# A nanobody against a Propioniciclava cupin

The target, a cupin type-2 domain-containing protein from Propioniciclava, presents nonpolar strand residues beside histidines, arginines and loop backbone. A binder must cover the greasy surface without leaving nearby polar groups buried and unpartnered. All structures and binding effects here were computed, and only experiments could confirm them.

Target sequence: MDTTPHTDATPAPPQPLPATSDAPRVGQGWTVIDRIGIPQVREGAQPGKPDVRVLGRGDGVTVVALTFRAGDVMDDHRAASPILVIAESGVIDFGVDGQTLTLTPGQAINVAARVPHRLEATGDAVATLLVLTGGPATQTTPEPVSFVGRLPWVLPERA

Starting nanobody: QVKLQQSGGGLVQPGGSLRLSCAASESLFGLYDMGWYRQAPGNQRELVATITADGSTNYADSVKGRFTISRDNAKNTVYLQMNNLEPGDTAVYYCNLRSVGGYGEPGEYWGQGTQVTVSS

Co-folded model of the target and the binder:
Amino acid sequence: MDTTPHTDATPAPPQPLPATSDAPRVGQGWTVIDRIGIPQVREGAQPGKPDVRVLGRGDGVTVVALTFRAGDVMDDHRAASPILVIAESGVIDFGVDGQTLTLTPGQAINVAARVPHRLEATGDAVATLLVLTGGPATQTTPEPVSFVGRLPWVLPERA
Amino acid sequence: QVKLQQSGGGLVQPGGSLRLSCAASESLFGLYDMGWYRQAPGNQRELVATITADGSTNYADSVKGRFTISRDNAKNTVYLQMNNLEPGDTAVYYCNLRSVGGYGEPGEYWGQGTQVTVSS
């Protein structure tokens, strides 16, 4: 009877170990971002501004949660990298190029490097911001955490 | 454009304490890694402490256990609490902002520097 869950072709579920459960979620060339679209604002978040938190840094991308309470504003600013903003819930009013565009869940906007933009929410809203750095996370020097002598991200003079 | 304003330096006796502050303006503070550096006369600028956007900290060996970096996102401010100061801690201290993943203008932002002098 090949109906049993364990027919000849049925791979036995591996039971060699309970997942140490905590099998790495980061490896060479990949990382898992376990949670995006976070609706809760943390205690201590700045009044009137969205809660901004880095969720993870991958190869060529930084993933950021933006959690808005009604009336929160992310003032005019720009990034040195292109960005992608994905509306997850609620409504985001996105200011760019002298106009305001409404983003609703499932919509996204790509903004080129150094283009000024602004976000505001009239109600509670959630967005995911991807900062698209466009290079290996392991650039020229793997980030040695060096607090002695050389500055890992800054040379004493211009590079 | 991010501007950094430092405060809190001065002259203190060995064993004393100081708290340095560095306030950022017009910034998405939650998107920045921050650090404190110092430079004594004749030396290269050296890293003292860092705090990432997500709150992880790291310290130079010479200051571990004596210095504490912290950040207050509601006030857009990073702090360096310096305890049990020694004459070797005498330097100009600089705060530094580095945008996460290149968010912001290329390069880094530096405070104006704050003199700390530890002398009996």

Residues are numbered sequentially along each chain, without an antibody numbering scheme. Replacements always refer to the binder.

## CDR2 and the CDR3 tip

In trial 1, T52I+D54G+G104L was predicted to bind more tightly and became the running best. In CDR2, Ile52 lost threonine's faint contact with target Arg57, while Gly54, like the aspartate, only grazed target Val54. In CDR3, Gly104 had made a backbone hydrogen bond to target Ala80, whereas Leu104 just brushed target His77 and Ala80.

The pose shifted, and binder Tyr103 took up backbone bonding to both of those residues. It gave up its earlier hydrogen bond to His77, and binder Pro106 left Ala80. Reseating the loop or removing a charge beside a valine may have helped, but no replacement was isolated.

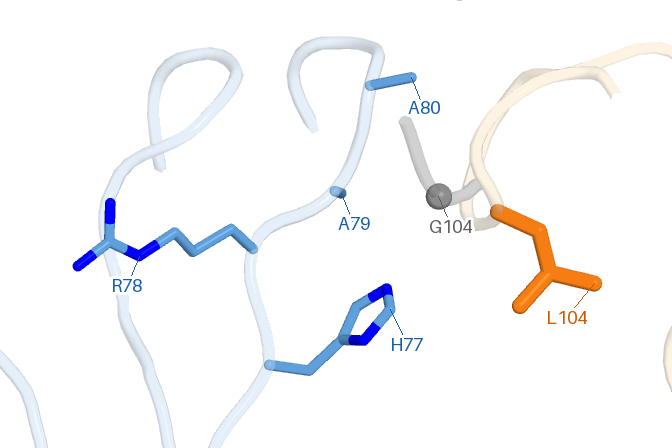
G104L beside target His77, Arg78, Ala79 and Ala80, with the old side chain gray, the new one orange and target residues blue. In every panel, a dashed line is a polar contact in that particular model; only those that persist from model to model count as bonds in the text.

## CDR1 and the flanks of CDR3

Trial 2, L28V+N96R+E108D, was predicted to bind more weakly. Binder Leu28 had rested on target His77, Asn96 had no stable contact, and Glu108 only skimmed target Trp153. Valine may have been too short to reach the histidine. The variant could not be placed with confidence, so its new contacts were unknown.

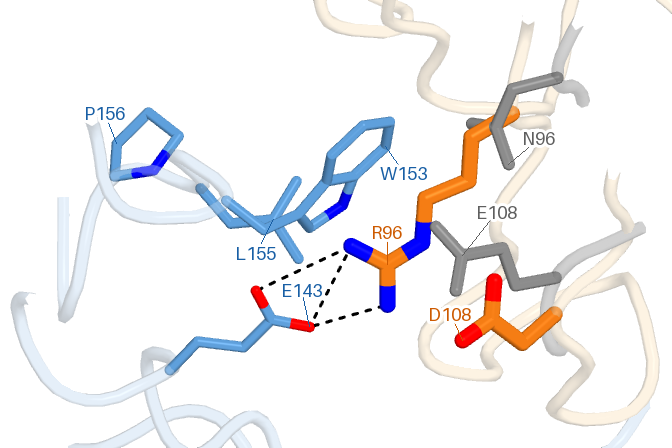
N96R+E108D with target Glu143, Trp153, Leu155 and Pro156.

With S27I+Y103E+E105I in trial 3, computed binding fell sharply, and no reliable pose emerged. Binder Tyr103 had nestled among target Met74, His77, Ala79, Ile83, His117, Leu129 and Val131, hydrogen-bonding to His117. Glutamate would put a charge in that largely nonpolar pocket. Ile105 also could not keep glutamate's salt bridge to target Arg114, while binder Ser27 had only grazed target Gln46.

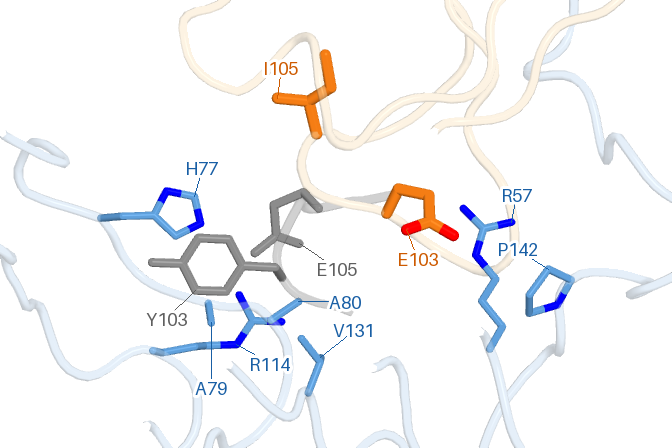
Y103E+E105I laid onto the earlier pose, near target His77, Ala79, Arg114 and Val131.

## The strand face around target Val52 and Arg57

Trial 4 introduced D33Y+Y59R+R98H, which the calculation strongly disfavored. Binder Asp33 had formed a salt bridge with target Arg57, which neutral tyrosine could not reproduce. Binder Tyr59 and Arg98 had no persistent target contacts. Without a dependable pose, the lost charge pair was only one candidate explanation.

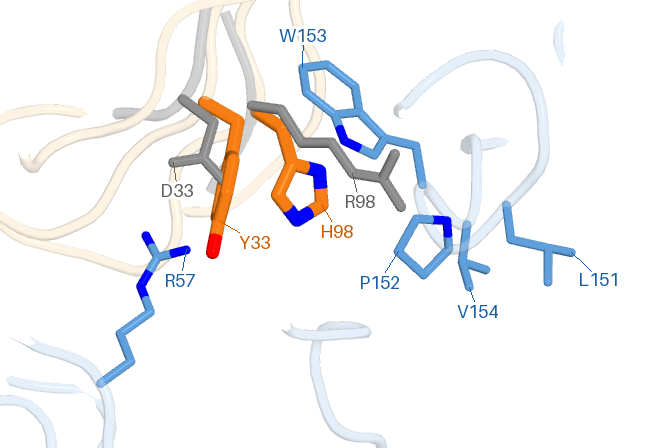
D33Y+R98H laid onto the earlier pose, near target Arg57, Leu151 and Trp153.

In trial 5, L28M+L31V+A53L was predicted to bind far more weakly, with its placement uncertain. All the replaced residues had packed against the target: Leu28 on target His77, Leu31 on target Val52 and Val64, and Ala53 on target Val54. The replacements stayed nonpolar, which suggested a problem of shape. Valine may have fallen short at 31, or leucine crowded position 53.

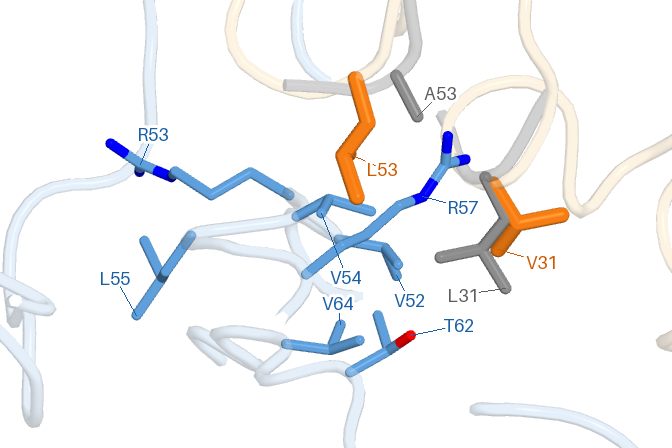
L31V+A53L laid onto the earlier pose, beside target Val52, Val54 and Val64.

L28F+G30L+I52T, in trial 6, sent computed binding steeply down and gave no trustworthy pose. A rigid ring replaced the leucine lying on target His77, and a bulky side chain replaced binder Gly30, which had lightly touched target Val52 and Val54. Either could have distorted CDR1. Binder position 52, returned to threonine, had lacked a steady contact as isoleucine.

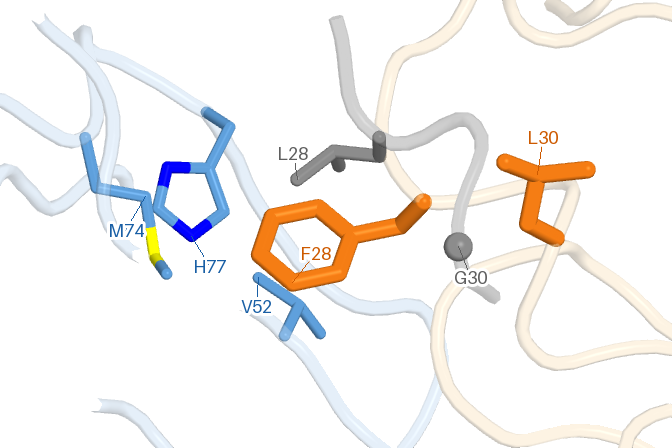
L28F+G30L beside target Val52, Met74 and His77.

## The histidine-lined pocket and surrounding loops

Trial 7, L28F+V100N+Y103Q, was predicted to be strongly deleterious and could not be positioned reliably. Glutamine can hydrogen-bond, but lacks the broad ring that binder Tyr103 had laid in the pocket. The leucine contact with target His77 was altered too, while binder Val100 had made no lasting contact.

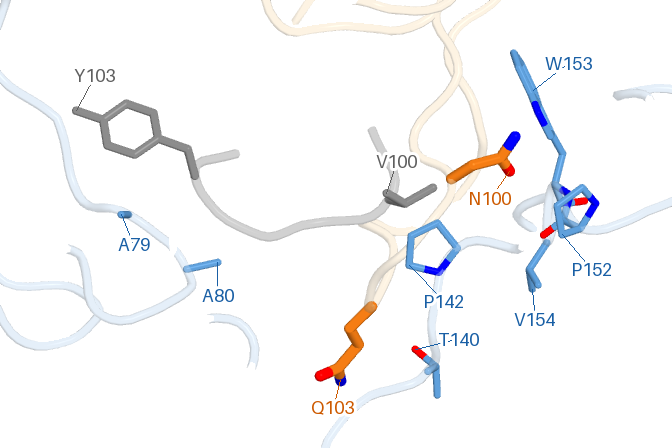
V100N+Y103Q laid onto the earlier pose, with target Ala79, Ala80, Pro142 and Trp153.

For Y59S+R98E+Y103D in trial 8, computed binding dropped heavily and the pose was unresolved. Of the replaced residues, only Tyr103 had steadily engaged the target. Short, charged aspartate seemed a poor match for target Ile83, Leu129 and Val131, although the charge reversal at binder position 98 could also have mattered.

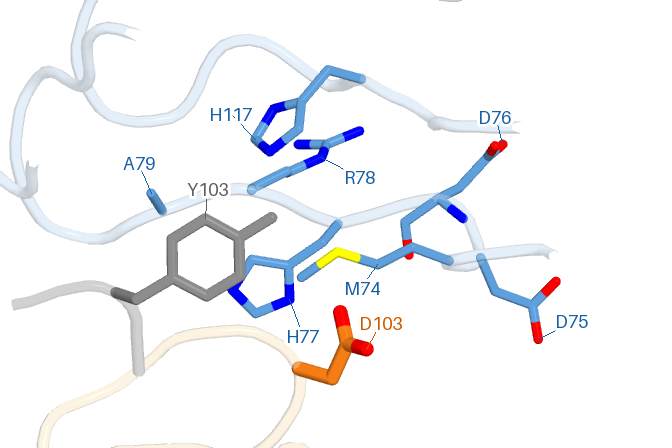
Y103D laid onto the earlier pose, near target Met74, His77, Ala79 and His117.

Trial 9 combined G30S+G54A+Y103W and was predicted to bind much more weakly, without a credible pose. Tryptophan kept aromatic character, but is larger and lacks tyrosine's hydroxyl. Both binder glycines had lain close to target Val54, and adding side chains may have restricted their loops.

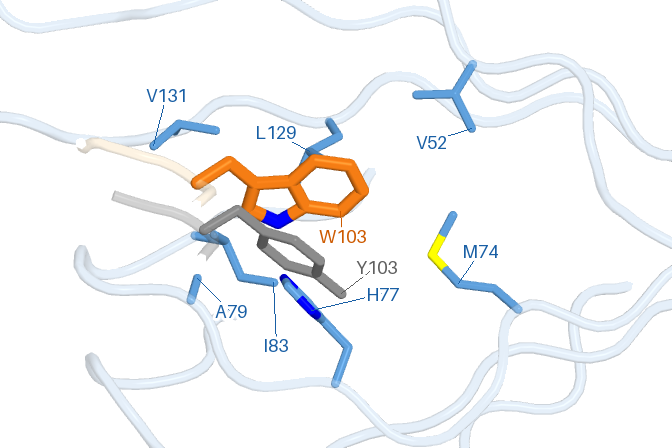
Y103W among target Met74, His77, Ile83, Leu129 and Val131.

In trial 10, L28A+N58G+Y103F was heavily disfavored by the calculation, and its pose was doubtful. Phenylalanine kept the ring but dropped the hydroxyl, the likely partner of target His117. This did not isolate the hydroxyl's value, since Ala28 also removed most of the side chain that had covered target His77. Binder Asn58 had no stable contact.

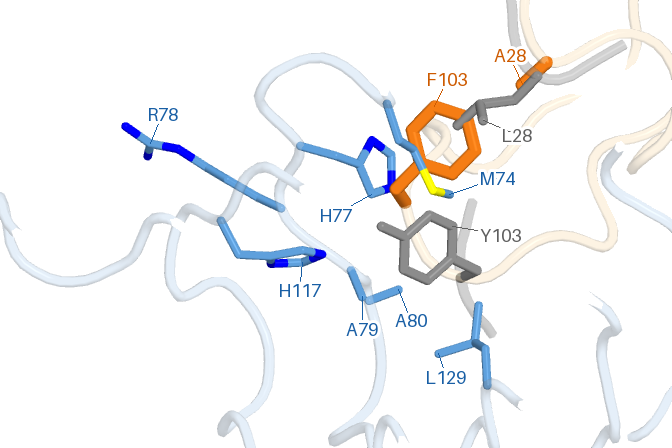
L28A+Y103F laid onto the earlier pose, near target Met74, His77 and His117.

Computed binding went far down with G54N+Y103T+L104T in trial 11, which yielded no convincing placement. Threonine offered a hydroxyl at 103, but probably could neither fill the pocket nor reach target His117. The other replacements put polar groups where Gly54 had grazed target Val54 and Leu104 had brushed target His77 and Ala80.

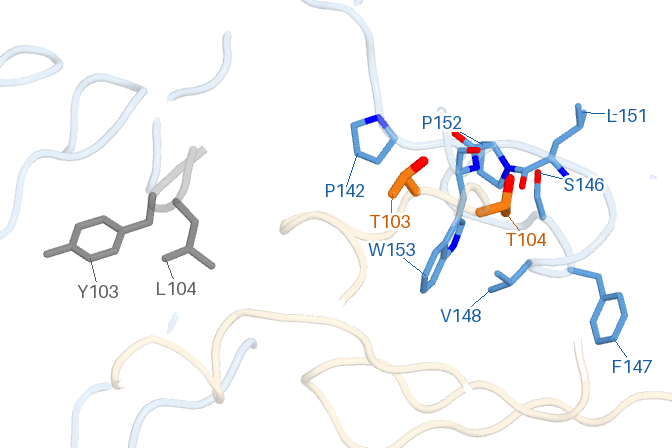
Y103T+L104T laid onto the earlier pose, with target Pro142, Phe147, Leu151 and Trp153.

Trial 12, L31H+G54K+E105W, was predicted to bind far more weakly and left the pose uncertain. Histidine brought polarity to the binder's contact with target Val52 and Val64. Lysine added a long, charged chain near target Val54, and tryptophan removed the acidic partner of target Arg114. Any of these could have contributed.

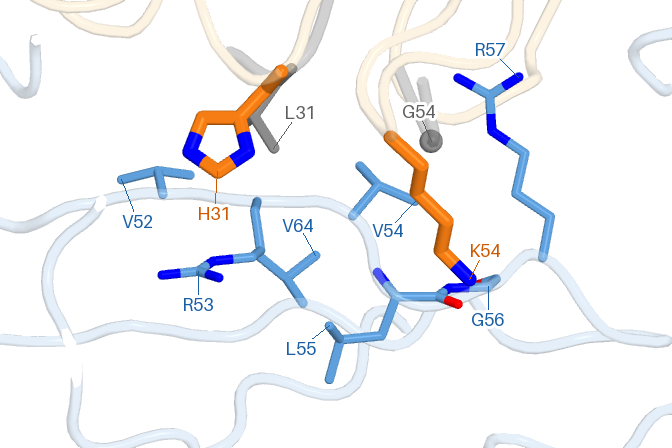
L31H+G54K laid onto the earlier pose, beside target Val52, Val54, Arg57 and Val64.

In trial 13, G30A+A53G+Y103K was predicted to be highly deleterious, with no reliable model of the complex. Lysine would trade the pocket's ring for a flexible chain with a positive tip. Gly53 lacked the methyl that had met target Val54, and Ala30 added one close to target Val52 and Val54.

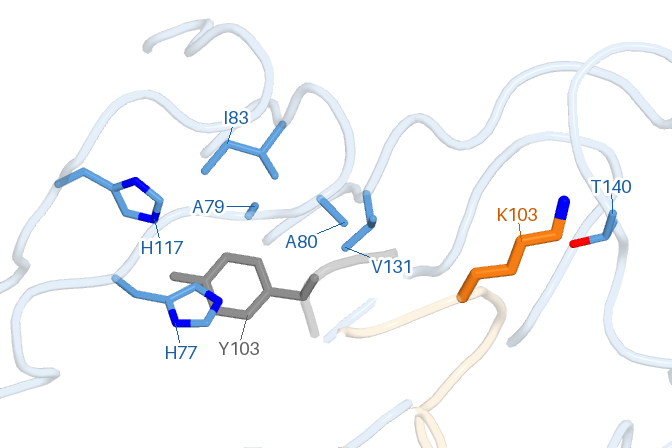
Y103K laid onto the earlier pose, near target His77, Ile83, His117 and Val131.

## The nonpolar patch from target Pro50 to Met74

Trial 14, L31F+R98Q+G107A, was predicted to bind more tightly and replaced the trial 1 design as the running best. Binder Leu31 had touched target Val52 and Val64, whereas Phe31 spread across target Pro50, Val52, Leu66 and Met74, a surface suited to a large nonpolar ring. Unlike the arginine before it, binder Gln98 packed against and hydrogen-bonded to target Trp153. Position 107 remained without a steady contact.

As the pose shifted, binder Ser27 and Phe29 gained backbone hydrogen bonds to target Gln46, and binder Leu28 met target Lys49. Binder Ala53 and Ala74 left target Val54 and Gly44, respectively. The salt bridge from binder Asp33 to target Arg57 also disappeared, so it was evidently dispensable in this pose. The gain belonged to the replacements as a set.

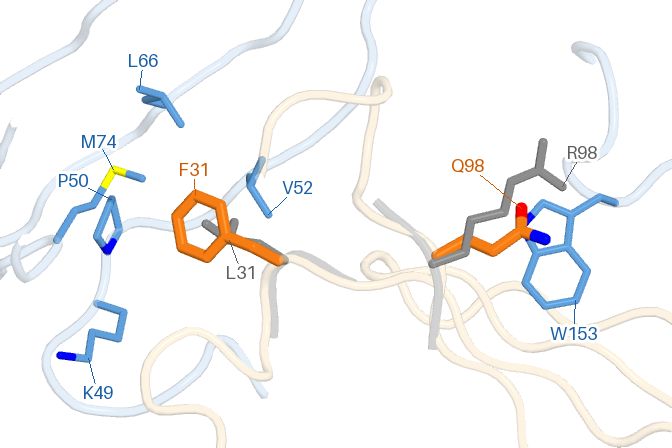
L31F+R98Q with the old binder laid onto the new pose, near target Pro50, Val52, Leu66, Met74 and Trp153.

With A53T+Y59F+G101A in trial 15, computed binding went up, and this design became the running best. Binder Ala53 had only skimmed target Arg42 and Val52, while Thr53 packed against Val52. Binder Gly101 had loosely bordered target Val54, Thr62, Val64 and Val131, and Ala101 settled on Thr62. These modest additions may have filled small gaps. Position 59 had no stable contact before or after.

The pose moved again, and binder framework residues Gln44, Leu47 and Thr50 lost their packing on target Val148, Leu151 and Trp153, respectively.

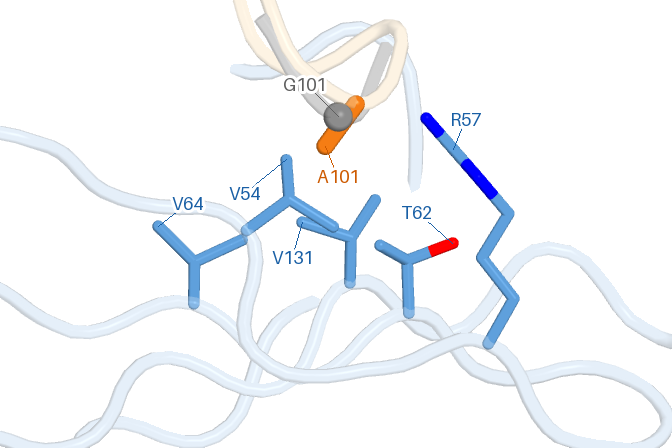
G101A beside target Val54, Thr62, Val64 and Val131.

## What this target wants from a binder

The trial 15 design was the best overall, carrying the replacements of trials 1, 14 and 15. It was predicted to bind far more tightly than the start, through a confidently modelled interface.

Final nanobody: QVKLQQSGGGLVQPGGSLRLSCAASESLFGFYDMGWYRQAPGNQRELVATIITGGSTNFADSVKGRFTISRDNAKNTVYLQMNNLEPGDTAVYYCNLQSVAGYLEPAEYWGQGTQVTVSS

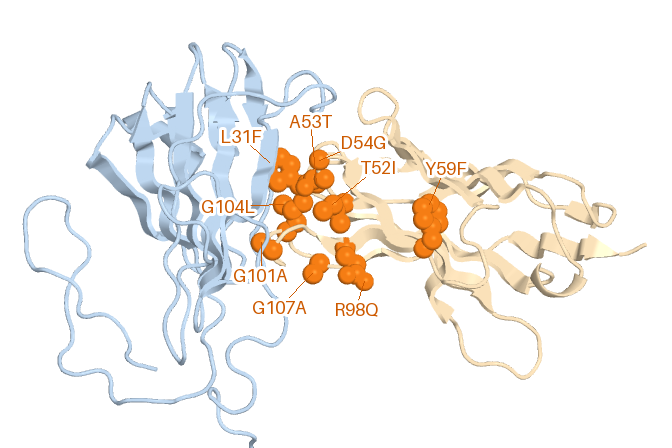
The final complex, with the target pale blue, the binder pale orange and side chains that differ from the start as orange spheres.

The predictions favored tyrosine at binder position 103, with its ring in the nonpolar pocket, hydrogen bonds to target His77 and His117, and backbone pairing with target Ala80. Beside it, binder Leu104 rested on target His77. Binder Glu105 paired backbones with target Arg78 and packed against target Arg78, Ala80 and Arg114.

In CDR1, the favored design had leucine at 28 against target Met74 and His77, and phenylalanine at 31 across the patch around target Val52. Binder Ser27, Phe29 and Gly30 held target Gln46 through backbone hydrogen bonds, with framework Asn73 and Ala74 touching the same target loop. Small side chains, threonine at 53 and alanine at 101, met target Val52 and Thr62.

The calculations argued against replacing binder Tyr103, even with another aromatic, or changing Leu28, Gly30, Gly54 or Glu105. They also disfavored variants with a shorter or polar residue at 31, or leucine or glycine at 53. Each of these changes came with other replacements and an uncertain pose, so the case against any one alone remained an inference.